The binder, a nanobody, covered a largely helical surface of an XRE family transcriptional regulator, along with part of a loop near the target's N terminus. The structures and outcomes described here all came from computation, and none was checked in the laboratory.

Target sequence: MSTIILMEPRRAADCGQQLKFIAEALNLRQIDLAHVYQIDRQDLGKAYHGQKMIPARCVHAHMLLLELAHRRVTSQEVA

Starting nanobody, numbered sequentially rather than by an antibody scheme: EVQLLESGGGEVQPGGSLRLSCAASGFTFPIEAMSWYRQAPGKQREWVSTIVLSGRTFYAESVKGRFTISRDNAKNTLYLQMSSLRAEDTAVYYCAASRLTSSDLRNLVGTFRNYWGQGTLVTVKP

In silico complex, binder last:
């Protein structure tokens, strides 16, 4: 598992990689992520594609979702 | 109902230290993540630090090396140890908690909950 995935996002490209990891690991659509983060679907889409950072107010939710995604992947790898 | 109560704010000189506390109560599931945010007058709320249930910690670049987040699971209390304080650290500091109401992640949107405290003021003066 890449250490970049489990770090606070500092660049838009890394944030996009993290969002793709979250979506795949938790089986979430971009609309679901937009709801959890409470931002527009368009803004979530830009972040998802590495074009901008998620807003600072969303970072706590982002770190939680990263942790959950990592937990799911590591439990599947063990099995 | 999850309730968060911050304390420990006050006035300090530049270079000083403070320890903030956030007592969490009223929950039946583990709180998955706890965070500190801050808001200076006339500015947007800024993320400071997060600790997740596994113990992994994360920090905003502006505070890394100066602030330490920690959690006492027996007391359900979140802490922020602030050192080398600067004028730009002056703000109202908010505790936030994120939890899931169910272990069933197939409906994450319906299970995800965020909670905020009322804030504690930190003032760094000359």
């Amino acid at each position: 598992m890449s250490t970049i995935i489990l770090m606070e996002p500092r660049r838009a490209a890394d944030c996009g990689q993290q969002l793709k990891f979250i979506a795949e690991a938790l089986n979430l659509r971009q609309i679901d992520l937009a709801h959890v983060y409470q931002i527009d679907r368009q803004d979530l889409g830009k972040a998802y594609h590495g074009q901008k950072m998620i807003p600072a107010r969303c970072v706590h939710a982002h770190m939680l979702l990263l942790e959950l995604a990592h937990r799911r992947v590591t439990s599947q790898e063990v099995a | 109902e999850v309730q968060l109560l911050e304390s420990g704010g006050g006035e300090v000189q530049p270079g000083g230290s403070l320890r903030l506390s956030c007592a969490a109560s009223g929950f039946t599931f583990p709180i998955e993540a706890m965070s500190w945010y801050r808001q200076a007058p006339g500015k947007q709320r800024e993320w400071v630090s997060t600790i997740v249930l596994s113990g992994r910690t994360f920090y905003a670049e502006s505070v890394k090396g100066r602030f330490t987040i920690s959690r006492d699971n027996a007391k359900n209390t979140l802490y922020l140890q602030m050192s080398s304080l600067r004028a730009e650290d002056t703000a109202v500091y908010y505790c936030a908690a994120s939890r899931l109401t169910s272990s069933d992640l197939r409906n994450l949107v319906g299970t995800f909950r965020n909670y905020w405290g009322q804030g504690t003021l930190v003032t760094v003066k000359p």

The starting design was the first baseline, and each variant was built from and compared with the best design up to that point.

The first variant combined L105W, F112W and N114S in CDR3, and predicted affinity decreased sharply. In the baseline, L105 had grazed target L26, F112 had rested against target V36, A61 and L64, and N114 had hydrogen-bonded to target H60. The variant could not be placed reliably, so crowding by the tryptophans and loss of the hydrogen bond remained only possible causes.

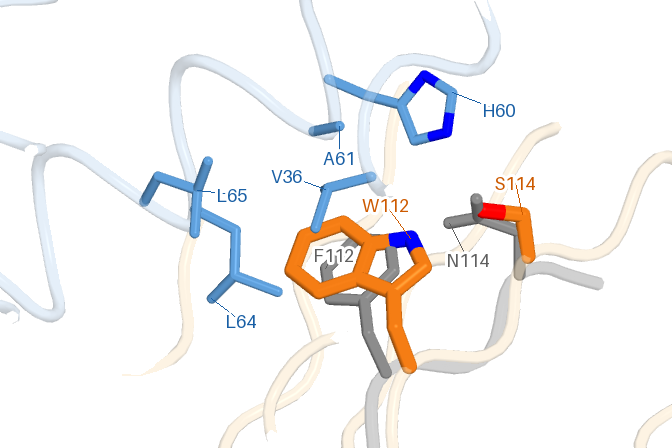
Swaps F112W and N114S near target V36, H60 and L64, with old side chains gray, new ones orange and target residues blue. Each close-up shows one of several predicted models, with close polar atoms joined by dashes; some don't hold up in repeat predictions, and the text doesn't count them.

T50L in CDR2, with L105Q and L108F in CDR3, came out far behind in the prediction. T50 had lain at the edge of target H60 and M63, while L105 and L108 had faced target L26 and L28, respectively. No dependable pose emerged to show whether added bulk or the polar glutamine was responsible.

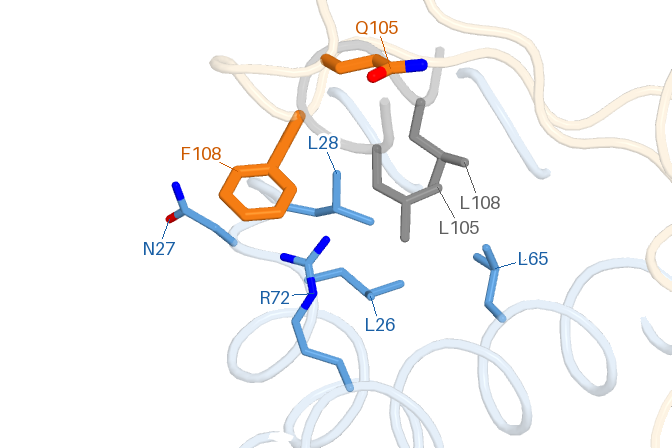
L108F and L105Q overlaid on the baseline pose, near target L26, L28 and L65.

L108V alone was predicted to be harmless. Leucine had packed against target L28, whereas the shorter valine only brushed target L28, V36 and L65. Close packing on L28 therefore seemed dispensable, but without a gain the baseline was kept.

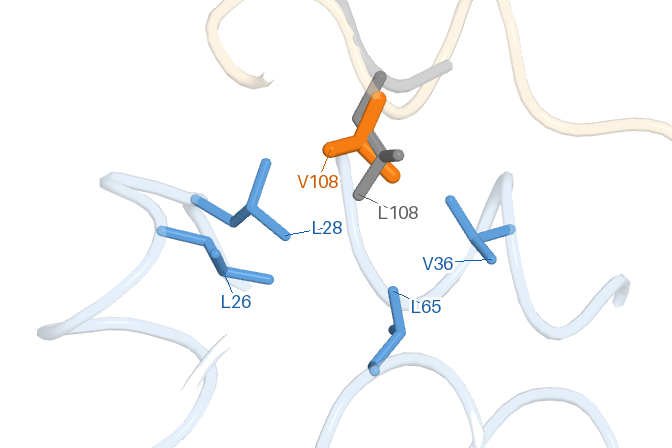
L108V beside target L28, V36 and L65.

The CDR2 swaps T50N, S54R and F58Y were predicted to diminish binding greatly. S54 had hydrogen-bonded to target E67, and F58 had covered target L6, M7, E8 and M63, with T50 nearby. All three replacements were larger and may have fitted poorly, although the modelled complex was too uncertain to tell.

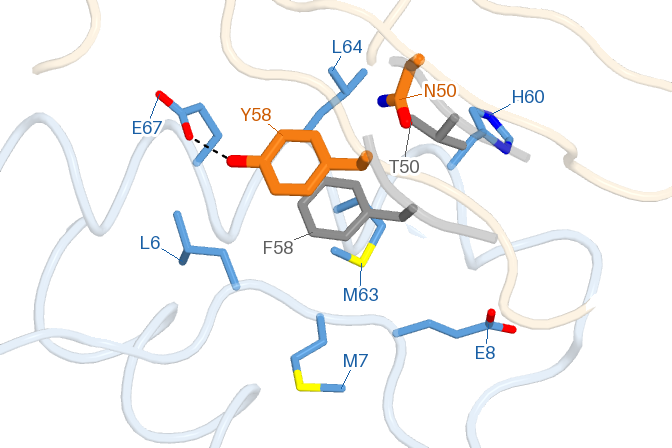
F58Y and T50N near target L6, M7, E8, H60 and M63.

R106S left predicted affinity essentially unchanged and was not retained. Neither arginine nor serine at this CDR3 position made lasting contact with the target, consistent with the charge mattering little.

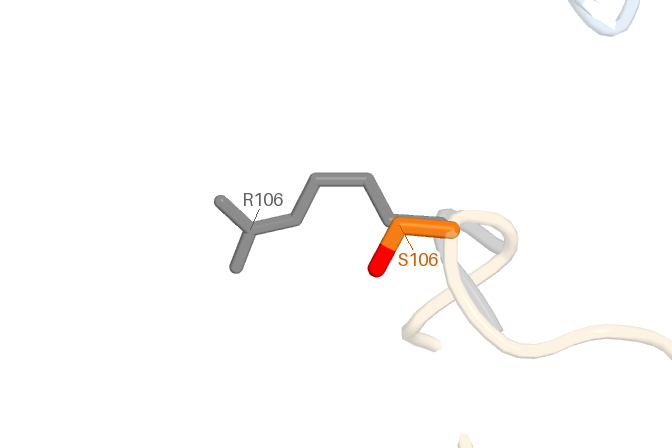
R106S, with no target residue close enough to be drawn.

A variant carrying T50W, R56S and F112W underperformed badly in silico. R56 in CDR2 had leaned on target L6 and formed a salt bridge with target E67, which serine cannot do. The tryptophans added bulk at positions facing the target's H60 to L64 stretch. Without a trustworthy structure, these explanations stayed tentative.

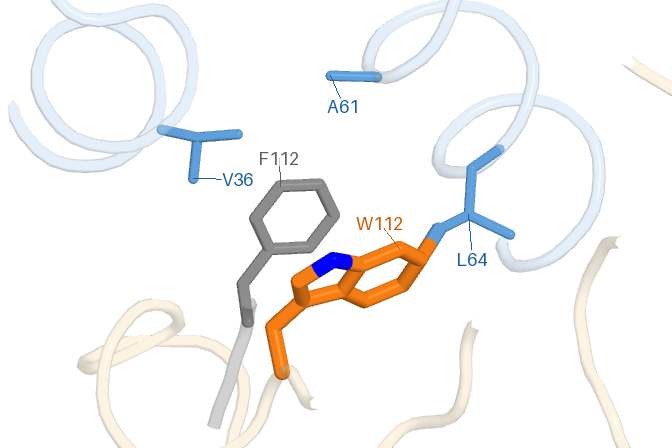
F112W beside target V36, A61 and L64.

The single CDR1 swap S35Y was predicted to be very harmful. The small serine had sat just within reach of target H60. The tyrosine variant had no well-defined binding mode, plausibly because an aromatic ring did not fit beside that histidine.

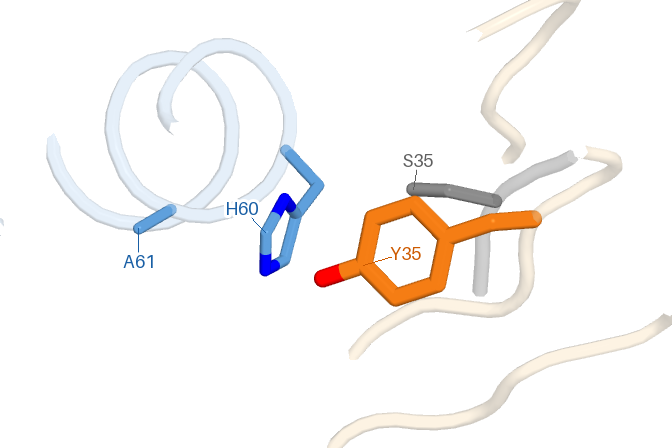
S35Y next to target H60 and A61.

With S35D, Y59N and L100I, predicted affinity fell steeply. Previously, S35 had bordered target H60, Y59 in CDR2 had skimmed target E8 and R10, and L100 in CDR3 had packed against target L68. Burying a charge at position 35 may have been costly, but no reliable pose was obtained and the swaps were not separated.

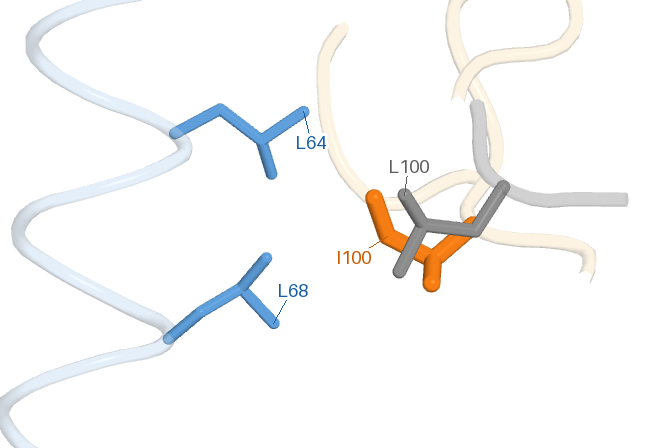
L100I near target L64 and L68.

A33F, S54Y and V109N together finished well behind the baseline in the prediction. A33 in CDR1 had touched target L64, S54 had bonded to target E67, and V109 in CDR3 had lain against target D32 and H35. The variant's placement was uncertain, though rings in place of two small contact residues could have held the surfaces apart.

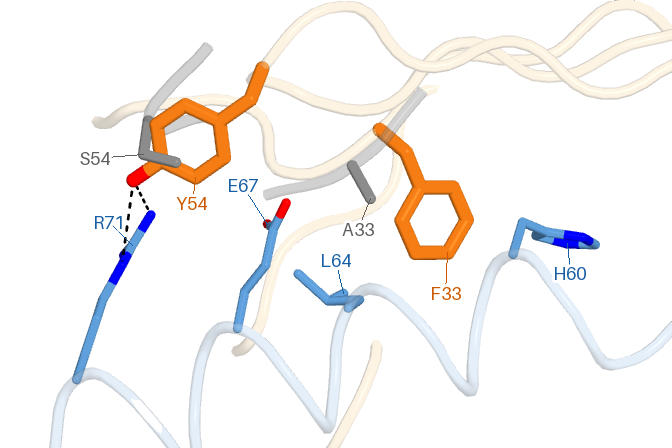
A33F and S54Y near target L64 and E67.

F58A, L108V and G110R were predicted to boost binding, and this variant became the baseline. Alanine kept contact with target E8 and M63 while releasing L6 and M7. V108 made only glancing contacts, and R110 in CDR3 made no steady ones. Elsewhere, S54 gained a backbone hydrogen bond with target E67 and framework W47 met target A56, while framework Y37 lost its bond to the target's H60 backbone and binder E61 its salt bridge with target R10. Removing the ring may have let CDR2 settle differently, but F58A was never tried alone.

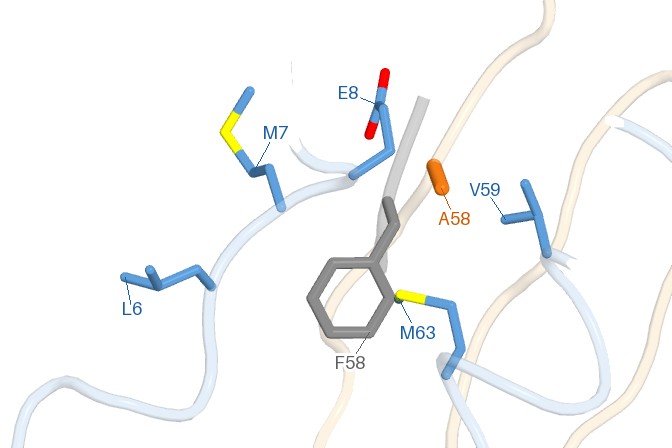
F58A beside target L6, M7, E8 and M63.

E32P in CDR1 increased predicted affinity markedly and was carried forward. Glutamate had contacted target L64 and formed a salt bridge with target R71. Proline gave up the bridge but packed against both L64 and L68, a nonpolar patch suited to its ring. Binder S35 and S98 also gained hydrogen bonds to target H60, replacing one from Y37. Either the packing or this rearrangement could have contributed.

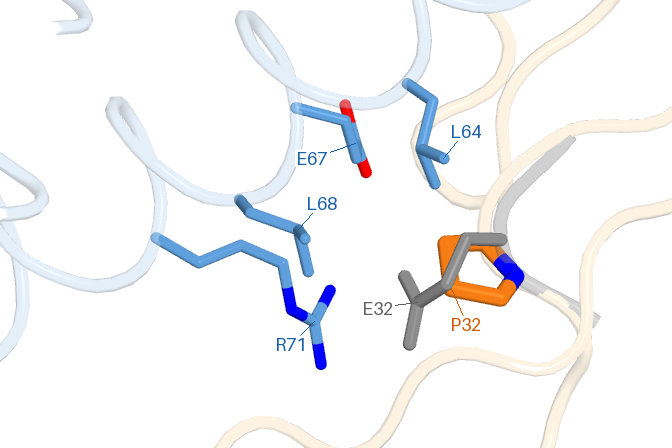
E32P near target L64, L68 and R71.

The combination of R56I, A58F and S102E strongly underperformed this baseline in silico. Isoleucine lost the salt bridge with target E67 and scarcely reached target L6. F58 regained target L6 and M7, and E102 in CDR3 formed a salt bridge with target R72. These additions apparently failed to offset the losses, which included the packing of P32 on target L64 and of V52 on target M63.

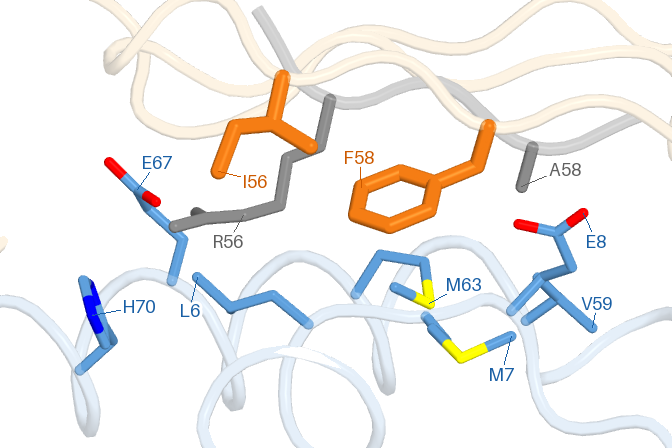
A58F and R56I near target L6, M7, M63 and E67.

S35Q, L53D and R56L caused a large decrease in predicted affinity. The swaps removed the serine bonded to target H60 and the arginine paired with target E67. They also put an acid at CDR2 position 53, where leucine had grazed target E67 and R71. Repulsion from E67 was conceivable, but no credible pose was available to support it.

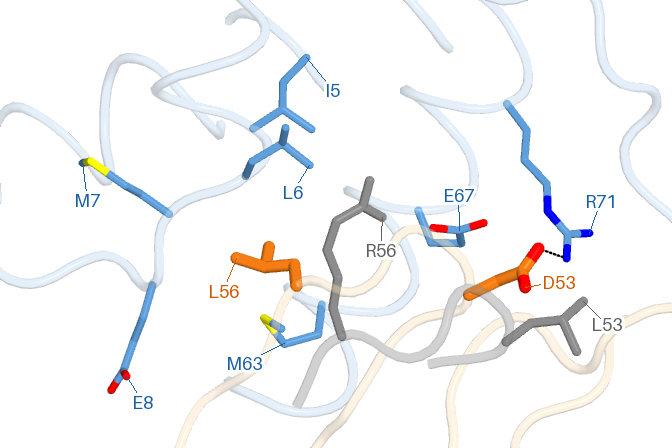
R56L and L53D near target L6, E67 and R71.

P32E, R106S and F112L came out ahead in the prediction and formed the next baseline. The restored glutamate recovered its salt bridge with target R71 while keeping contact with both L64 and L68. S106 lightly touched target R72, and L112 retained target L64 but left V36. CDR3 contacts also shifted, with L105 moving from target L26 to L68 and R71, and V109 leaving target H35. Since proline had earlier outperformed glutamate in silico, the accompanying swaps may have changed what suited position 32, although none could be credited individually.

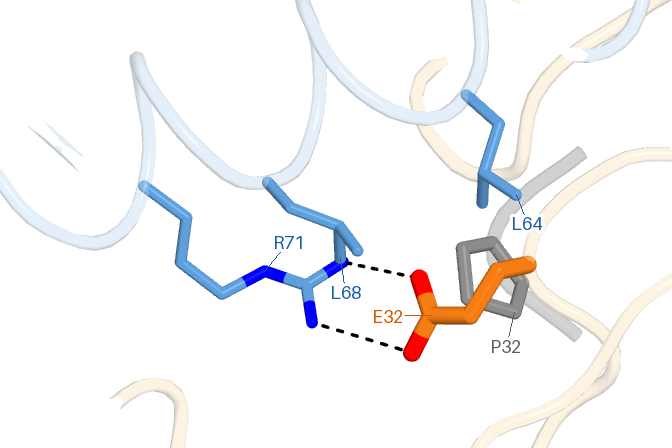
P32E beside target L64, L68 and R71.

The set S35D, T50V and A96V was predicted to be highly harmful. Aspartate lost serine's hydrogen bond to target H60, and binder S98 lost its own. V50 added packing on that histidine, whereas V96 in CDR3 lacked even alanine's faint contact with it. Y37 switched its hydrogen bond from the target's R57 backbone to H60. Disruption of this polar network was a likely cause.

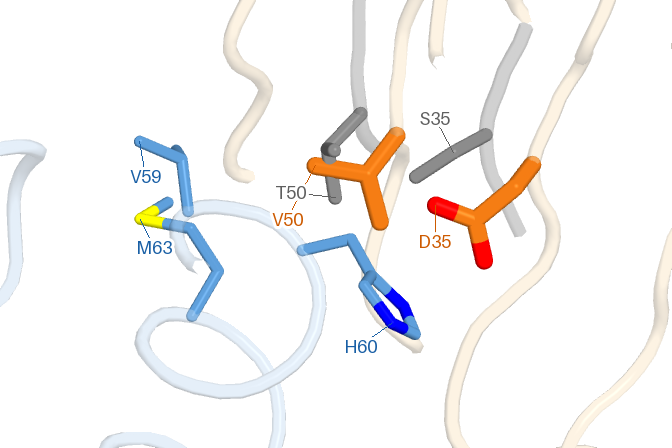
T50V and S35D near target V59, H60 and M63.

A58V, R99I and T101S made no appreciable difference to predicted binding, so the baseline stood. Valine touched target E8 and M63 as alanine had, and CDR3 positions 99 and 101 had no persistent target contact before or after. Binder R56 lost its packing on target M7 without evident net cost.

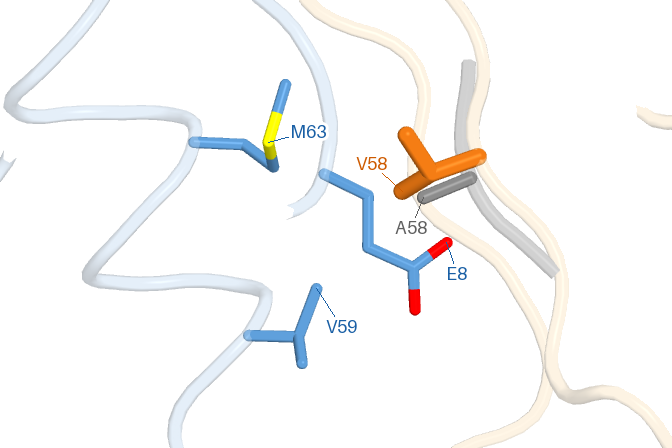
A58V beside target E8, V59 and M63.

V52F, R99T and V108I diminished predicted binding substantially. Phenylalanine in CDR2 contacted target M63 and E67, as valine had, and T99 stayed off the interface. I108 only skirted target L26 and L68, where valine had packed. Binder E32 also lost target L64 and L68, and W47 exchanged target A56 for E8, suggesting that the larger side chains had shifted the nanobody.

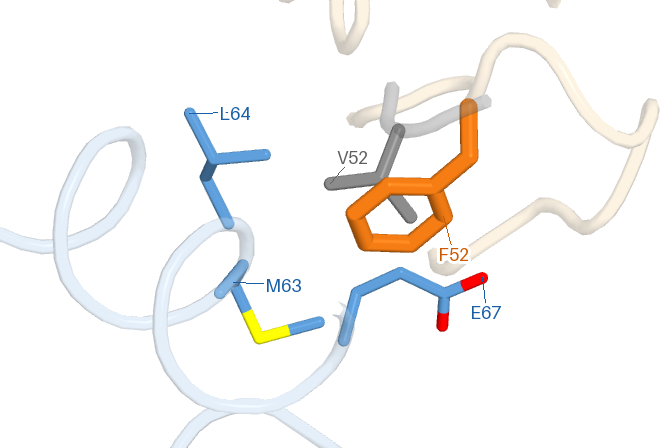
V52F near target M63, L64 and E67.

The best design overall was the variant produced by P32E, R106S and F112L. It differed from the start by F58A, R106S, L108V, G110R and F112L, far outperformed it in silico, and had a confidently modelled interface.

Final sequence: EVQLLESGGGEVQPGGSLRLSCAASGFTFPIEAMSWYRQAPGKQREWVSTIVLSGRTAYAESVKGRFTISRDNAKNTLYLQMSSLRAEDTAVYYCAASRLTSSDLSNVVRTLRNYWGQGTLVTVKP

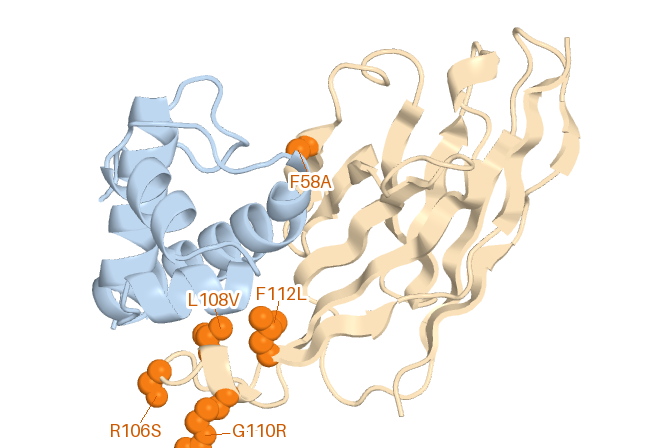
The whole final complex, with the target pale blue, the binder pale orange and side chains that differ from the start as orange spheres.

Taken together, the predictions favored a binder fitted closely along the target helix from R57 to R72. Small hydrogen-bonding residues, binder S35 and S98, engaged target H60, while Y37 bonded to the target's R57 backbone. Target E67 was met by the hydroxyl of S54 and the positive charge of R56. Compact side chains at binder positions 50, 52 and 58 suited target M63, with alanine or valine acceptable at 58. Aliphatic A33, L100, L105, V108 and L112 covered target L64 and L68. Position 32 did best when it reached both leucines, either as proline or as a glutamate also paired with target R71.

The clearest single change the predictions disfavored was tyrosine at binder position 35. Variants with aspartate or glutamine there, without R56, or with aromatic rings introduced at 33, 50, 52 or 54 or tryptophan at 112 also fared poorly, although each of those changes was made alongside other swaps.